Engineer: The target is a bacterial DUF1844 domain-containing protein: MSETRDEGKEPINERDLFLGLVQSFQAAAMQQMGKVMNPFTEKIERDMAQAKLSIEMLEMLKTRTSGNLTGQEARFLNHVLTELRLNYVAESERGEGEAAKESGTPEDRKNPAKPEGPA

The starting nanobody is: QVQLQESGGGLVQAGGSLRLSCTTSGFPIIDTPNSWFRQAPGEEREFVGAIEPLGLSTYYADSVKGRFTISRDNAKNTFYLQMNSLKTEDTAVYYCAAHKYRALLGSYETYWGQGTQVTVSS

Co-folded model of the target and the binder:
């Protein structure tokens, strides 16, 4: 057995867990709206139905945590939701003007084949 | 600065098990997707598996599904790849990665480890 890992890092606190959860849904929604590249496949993928669900999950989180967030936590969540709602509306208007229904045709979501290596 | 360091590689017999560790410094891993990739000689790097922030979901390549498991220890800022039922075709250099979302840039920034060799002998 080897004890080569010297990790004395700060403990995870509830604020960091909450902000991380909100940010993970922010990233997912932005990715699903085609605004952020999938980090595993390195492709832009768009699924507005999934983006809506990700935003609805954050809306649910806001409702369920009402009265139980610090000021910083509440401000961050509200900021993220505002950003996502604005992007969702903008992307929905683009999708409605294009043949968005054909985007349901499966592009290969298989194993990412060719990640760029570390430098 | 952000650093990732793999450990736990080595030589193992086919059918055996090995656990890789990826120790991360420079930011908490709780709020990032974390992943494992591997590269065999003369081949392109391939995705092995990933764990979402907070451990909500894990994903695996078909070639390792059911045999490999990713886990995370947030207190140690370390994530793991448990490899069971190893086959000779699992021989590769294994890389860990963390994907930090940069909201101002609108993209993930990927940080890579240096790699650790896993060799599966028959």
């Amino acid at each position: 057995m080897s004890e080569t890992r010297d990790e004395g890092k700060e403990p995870i606190n509830e604020r960091d867990l909450f902000l991380g959860l909100v940010q993970s849904f922010q990233a997912a929604a932005m990715q699903q709206m085609g605004k952020v590249m999938n980090p595993f496949t390195e492709k832009i993928e768009r699924d507005m139905a999934q983006a809506k669900l990700s935003i609805e999950m954050l809306e649910m989180l806001k409702t369920r945590t009402s009265g139980n967030l610090t000021g910083q936590e509440a401000r961050f969540l509200n900021h993220v939701l505002t950003e996502l709602r604005l992007n969702y509306v903008a992307e929905s208007e683009r999708g409605e003007g294009e043949a968005a229904k054909e985007s349901g045709t499966p592009e290969d979501r298989k194993n990412p084949a060719k990640p760029e290596g570390p430098a | 600065q952000v650093q990732l360091q793999e450990s736990g590689g080595g030589l193992v017999q086919a059918g055996g098990s090995l656990r890789l560790s990826c120790t991360t410094s420079g930011f908490p891993i709780i709020d990032t997707p974390n992943s494992w990739f591997r590269q065999a000689p003369g081949e392109e790097r391939e995705f092995v598996g990933a764990i979402e922030p907070l451990g909500l979901s894990t994903y695996y390549a078909d070639s390792v599904k059911g045999r490999f498991t990713i886990s995370r220890d947030n207190a140690k800022n370390t994530f793991y790849l448990q490899m069971n039922s190893l086959k000779t075709e699992d021989t590769a250099v294994y890389y860990c990665a963390a994907h930090k979302y940069r909201a101002l840039l609108g993209s993930y920034e990927t940080y890579w480890g240096q790699g650790t060799q896993v060799t599966v002998s028959s």

Analyst: Every structure and binding outcome here is predicted, with no measurement behind it.

Engineer: Numbering each chain sequentially, how is the nanobody mutant P28R/Y108W expected to bind relative to the start?

Analyst: Much worse. In CDR3, Y108 rests against the target's A27, V36 and P39, while P28 in CDR1 only grazes target I12. The mutant has no reliable bound model. Tryptophan may be too bulky here, but the two replacements aren't separated.

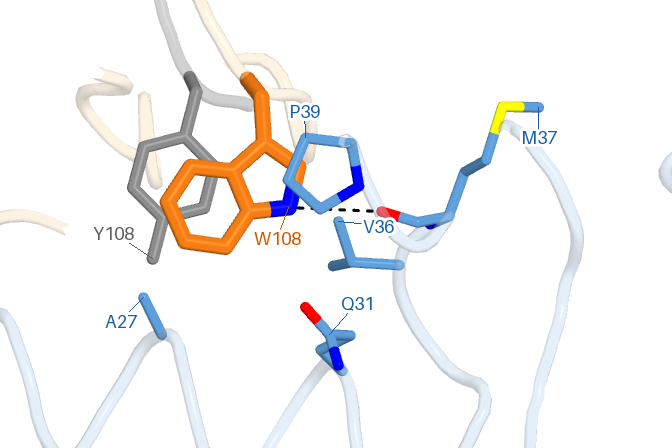
Y108W near target A27, V36 and P39, with the old side chain gray, the new one orange and target residues blue. In every panel, a dashed line is a polar contact in that particular model; the text counts only contacts that most of the models share.

Engineer: Is H99M a weaker or stronger partner for the target?

Analyst: Far weaker, by prediction. H99 in CDR3 meets the target's loop residues P39 and F40. With methionine, no dependable complex emerges, perhaps because a flexible chain cannot stand in for a flat, polar ring.

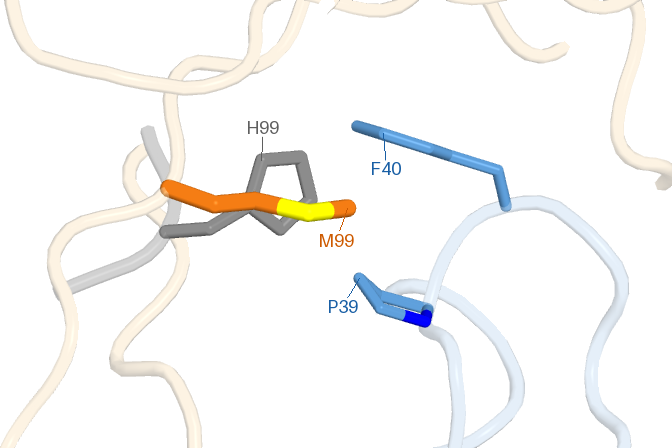
H99M beside target P39 and F40.

Engineer: Is L54E likely to reinforce the interaction?

Analyst: No, it is predicted to undermine it severely. L54 in CDR2 leans on L21 of the target's helix. Glutamate leaves the binding arrangement uncertain, plausibly because burying a charge against leucine is costly.

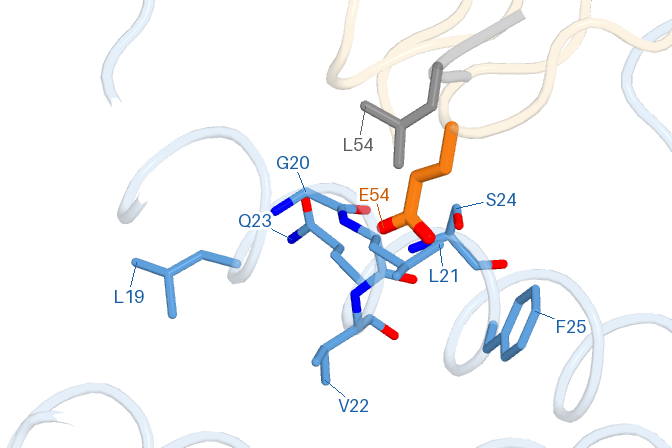
L54E overlaid on the earlier pose, near target G20, L21 and S24.

Engineer: Summarise the binding consequence of L54F.

Analyst: Greatly enhanced predicted binding, making this the running best. F54 keeps the contact with target L21 and adds G20 as the nanobody shifts position. Glycine has no side chain, so a broad ring may cover that stretch of helix better than leucine.

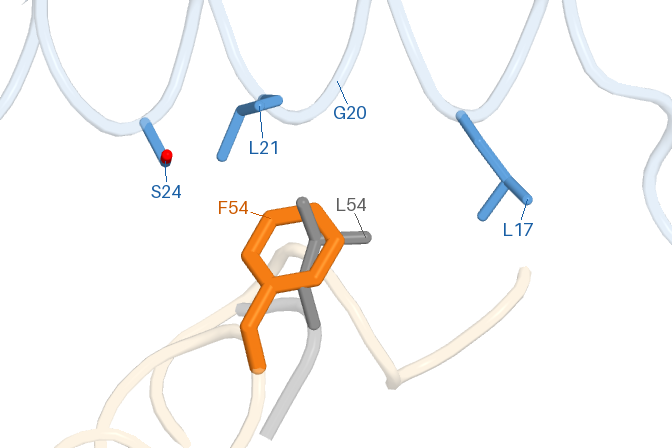
L54F with target L17, G20, L21 and S24.

Engineer: Could adding Y101V/A103H weaken the interaction?

Analyst: Yes, a large loss is expected. In CDR3, Y101 spans the target's Q23, Q26, A27 and V36, while A103 just brushes Q23 and Q26. The mutant cannot be placed reliably. Valine may lack the reach, though histidine could also crowd the helix.

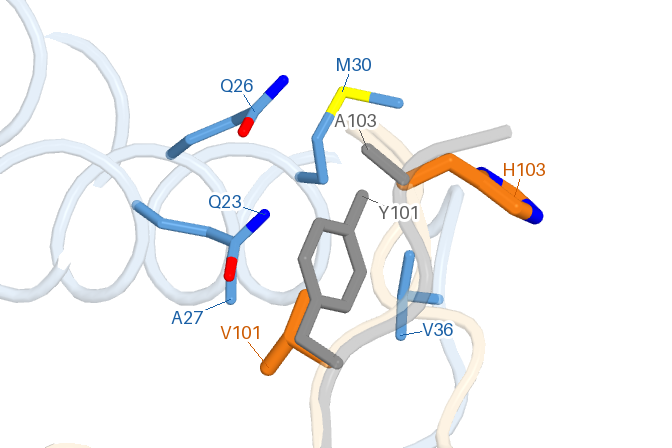
Y101V/A103H overlaid on the earlier pose, near target Q23, Q26, A27 and V36.

Engineer: What is expected of F54I/Y101L relative to the running best?

Analyst: Heavily impaired binding is predicted, with no settled complex. The nanobody loses one ring against target G20 and L21 and another around target Q26 and A27. Both replacements are hydrophobic, so that property alone seems insufficient at one or both sites.

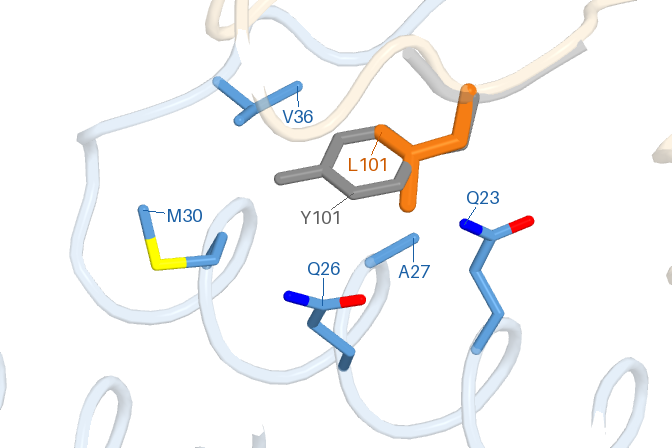
Y101L overlaid on the earlier pose, near target Q23, Q26, A27 and V36.

Engineer: Does H99S/Y101N make a weaker or stronger partner?

Analyst: A far weaker one, as modelled. Small polar side chains replace the rings meeting the target's P39 and F40 and its helix. They probably leave those surfaces uncovered, though no trustworthy structure shows it.

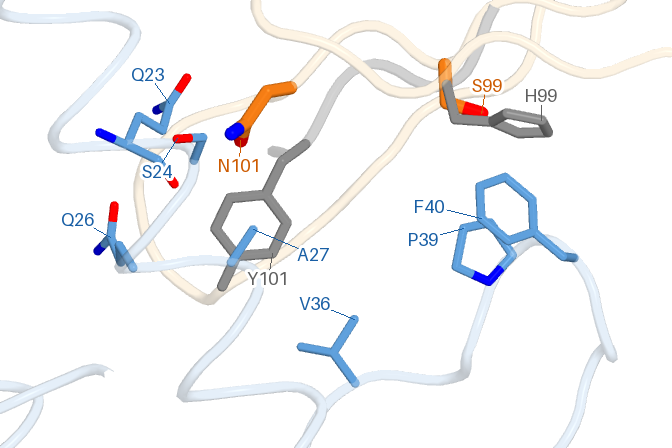
H99S/Y101N overlaid on the earlier pose, near target Q26, A27, P39 and F40.

Engineer: Is A50L/Y108I likely to reinforce binding?

Analyst: No, predicted binding falls sharply, and the complex is unresolved. A50 in CDR2 sits against target F40, where leucine may not fit. Isoleucine also removes the ring lying on target V36 and P39. Either could be responsible.

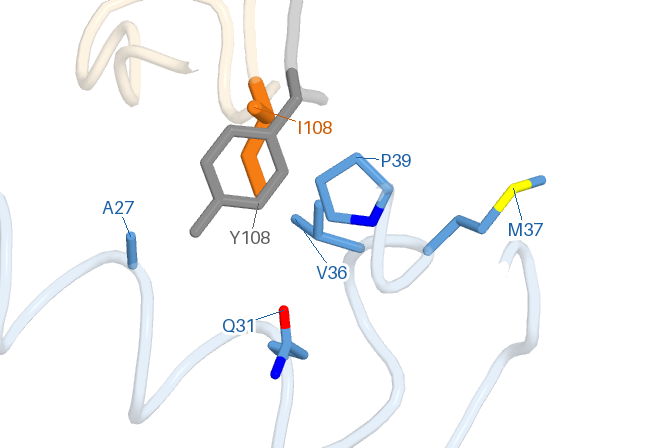
Y108I beside target A27, V36 and P39.

Engineer: What is the consequence of P28R/Y108F?

Analyst: Enhanced binding is predicted, and both replacements join the running best. P28 has no steady contact, whereas R28 hydrogen-bonds to the backbone of target D16. F108 keeps target V36 and P39 and adds A27. Since R28 is tolerated here, tryptophan looks the likelier culprit in P28R/Y108W, although that mutant also lacks F54.

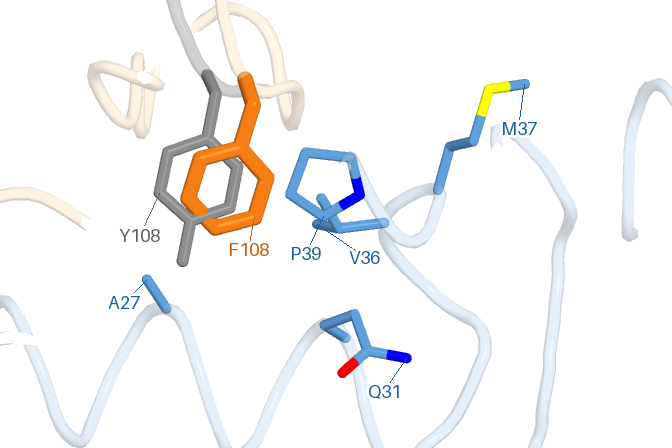
Y108F beside target A27, V36 and P39.

Engineer: Could D31Y/Y101L weaken the interaction?

Analyst: Yes, predicted binding is much weaker, with no clear bound arrangement. D31 in CDR1 lies against target G20, where tyrosine might be too large. Leucine may also fail to cover target Q26, A27 and V36 as Y101 does.

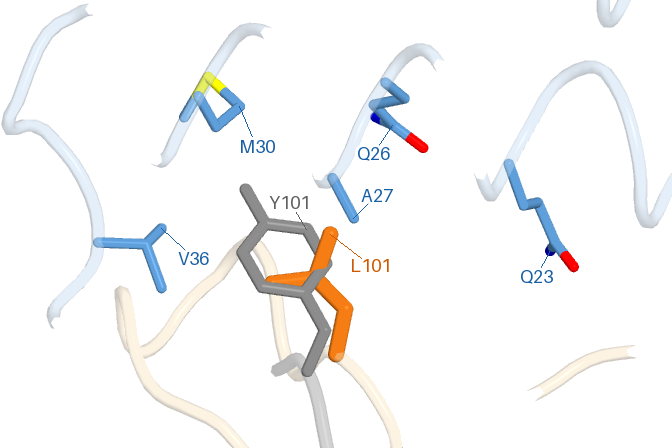
Y101L among target Q26, A27 and V36.

Engineer: How should A50D/Y101K compare with the running best?

Analyst: It is expected to bind far worse. A50D puts a negative charge where alanine meets target F40, and Y101K puts a positive one where tyrosine meets target A27 and V36. Those nonpolar surfaces probably suit neither, but the mutant's contacts remain uncertain.

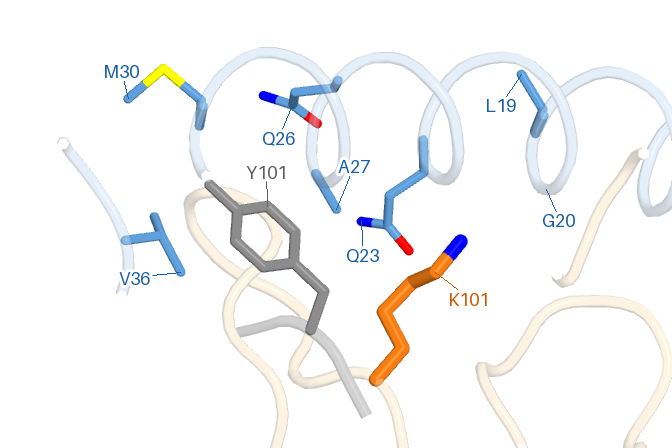
Y101K overlaid on the earlier pose, near target Q23, Q26, A27 and V36.

Engineer: Is Y59K/G106L a weaker or stronger partner?

Analyst: Stronger in the prediction, so it becomes the running best. In CDR3, G106 only skims target K35 and V36, whereas L106 settles against V36. In CDR2, Y59 rests on target F40, while K59 merely grazes N38 and T41. The nanobody's E52 now reaches target F40, and F54 gains target S24. Leucine's hydrophobic contact is a plausible contributor, but neither replacement is isolated.

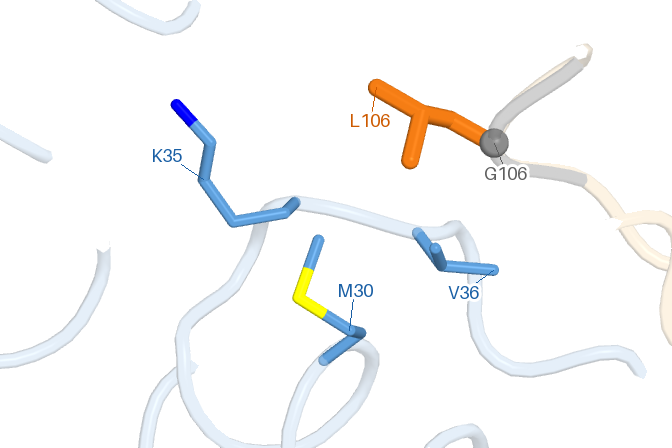
G106L near target M30, K35 and V36, with the old binder overlaid on the new pose.

Engineer: Would F108Y reinforce the interaction?

Analyst: No, predicted binding stays about the same, and the running best keeps F108. Tyrosine holds target V36 and P39 but loses A27, while the nanobody's K59 picks up target F40. The hydroxyl seems to matter little, hinting that R28 supplies the gain in P28R/Y108F.

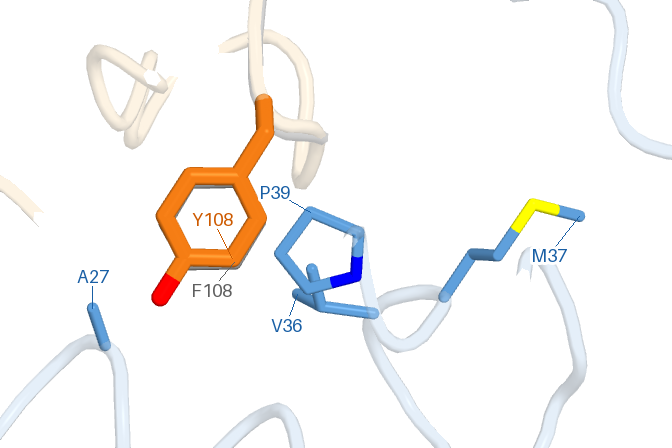
F108Y beside target A27, V36 and P39.

Engineer: Sum up the effect of H99N/L106I.

Analyst: Greatly reduced binding in the model. N99 retains target P39 but loses F40, and I106 trades leucine's firm contact with target V36 for glancing ones with M30, K35 and V36. The nanobody's E52 also loses target F40, and F54 loses target S24. The interface appears to loosen in several places, and either replacement could contribute.

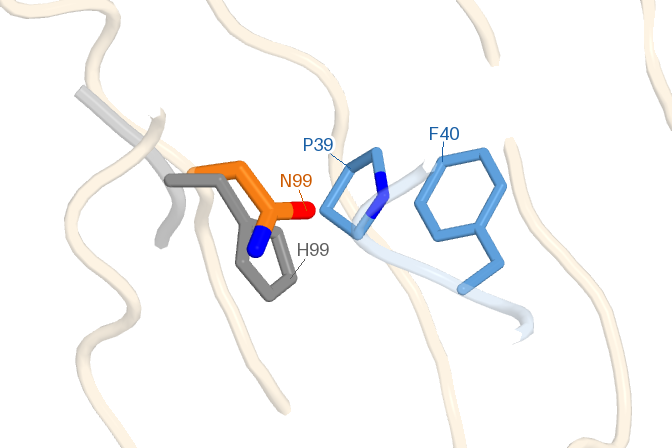
H99N beside target P39 and F40.

Engineer: Could Y101N on its own weaken binding?

Analyst: Yes, it is predicted to weaken it drastically. Tyrosine covers target Q23, Q26, A27 and V36, whereas asparagine yields no credible complex. This loss belongs to position 101 alone, probably because a short amide cannot bridge the target's helix and loop as the ring does.

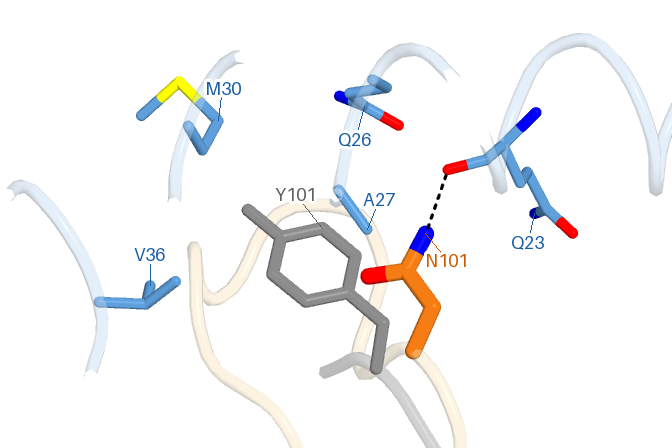
Y101N among target Q23, Q26, A27 and V36.

Engineer: How is H99V expected to compare with the running best?

Analyst: A steep drop in binding is predicted. Like histidine, V99 contacts target P39 and F40, so its own contacts don't explain the result. Elsewhere, F108 gains target Q31, but E52 loses target F40 and F54 loses target S24. Histidine's shape or polarity may help seat the wider interface.

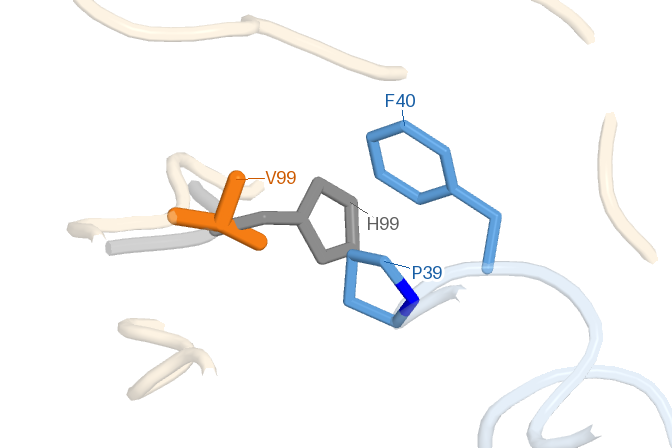
H99V beside target P39 and F40.

Engineer: Is Y101I a weaker or stronger partner?

Analyst: Much weaker, as computed. Isoleucine gives no dependable placement to compare with tyrosine's hold on target Q23, Q26, A27 and V36. A hydrophobic replacement fares poorly just as a polar one does, which suggests that this site needs the breadth and reach of the ring.

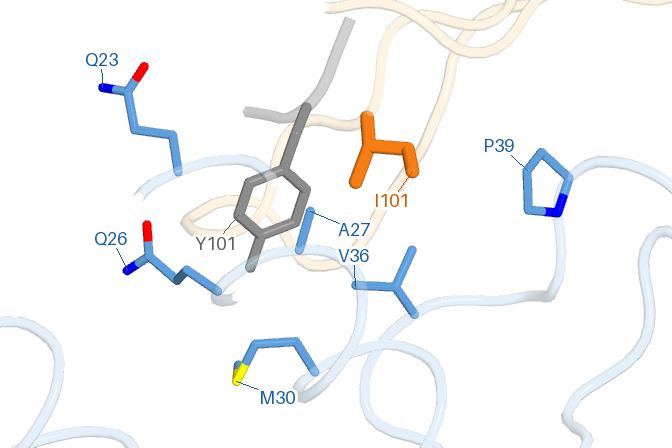
Y101I among target Q23, Q26, A27 and V36.

Engineer: Is F54D/Y101I likely to reinforce the interaction?

Analyst: No, it is expected to undermine it badly, leaving the bound structure uncertain. Aspartate brings a charge where F54 lies across target G20, L21 and S24, and isoleucine again removes the ring spanning helix and loop. Y101I already causes a large predicted loss by itself, so the cost of F54D cannot be judged.

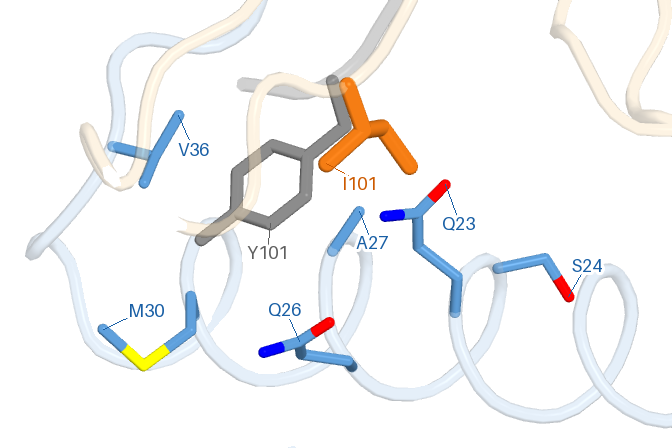
Y101I overlaid on the earlier pose, near target Q23, Q26, A27 and V36.

Engineer: Which design ranks highest overall?

Analyst: P28R/L54F/Y59K/G106L/Y108F, which has a confidently modelled interface and is predicted to bind far better than the start. Its sequence is: QVQLQESGGGLVQAGGSLRLSCTTSGFRIIDTPNSWFRQAPGEEREFVGAIEPFGLSTKYADSVKGRFTISRDNAKNTFYLQMNSLKTEDTAVYYCAAHKYRALLLSFETYWGQGTQVTVSS

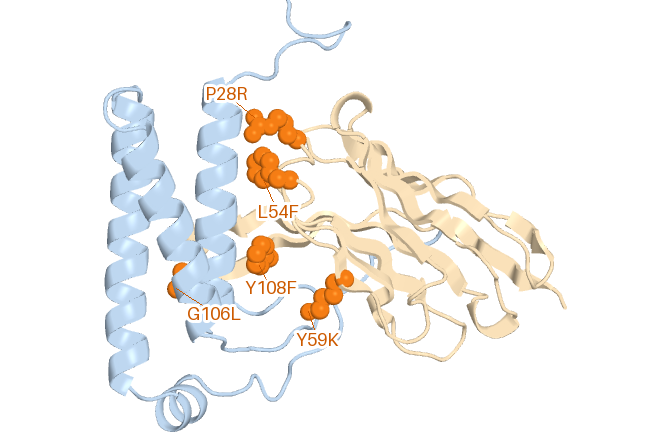
The whole final complex, with the target pale blue, the nanobody pale orange and side chains that differ from the start as orange spheres.

Engineer: What does this target want from a binder?

Analyst: The predictions favor rings laid over its helix and the neighboring loop. The nanobody's F54 covers target G20, L21 and S24, Y101 bridges target Q23, Q26 and A27 to V36, and H99 meets target P39 and F40. At binder position 108, phenylalanine and tyrosine serve about equally against target V36 and P39. Binder residues P33, S35, F47, A50 and E52 also gather around target F40. R28, bonding to the backbone of target D16, and L106, against target V36, each belong to a favored pair of replacements.

The predictions argue against replacing H99 or Y101, even with hydrophobic side chains, and against an acidic residue at binder position 54. Bulk or charge at 50, and tryptophan or isoleucine at 108, also look risky, though that evidence comes only from double mutants.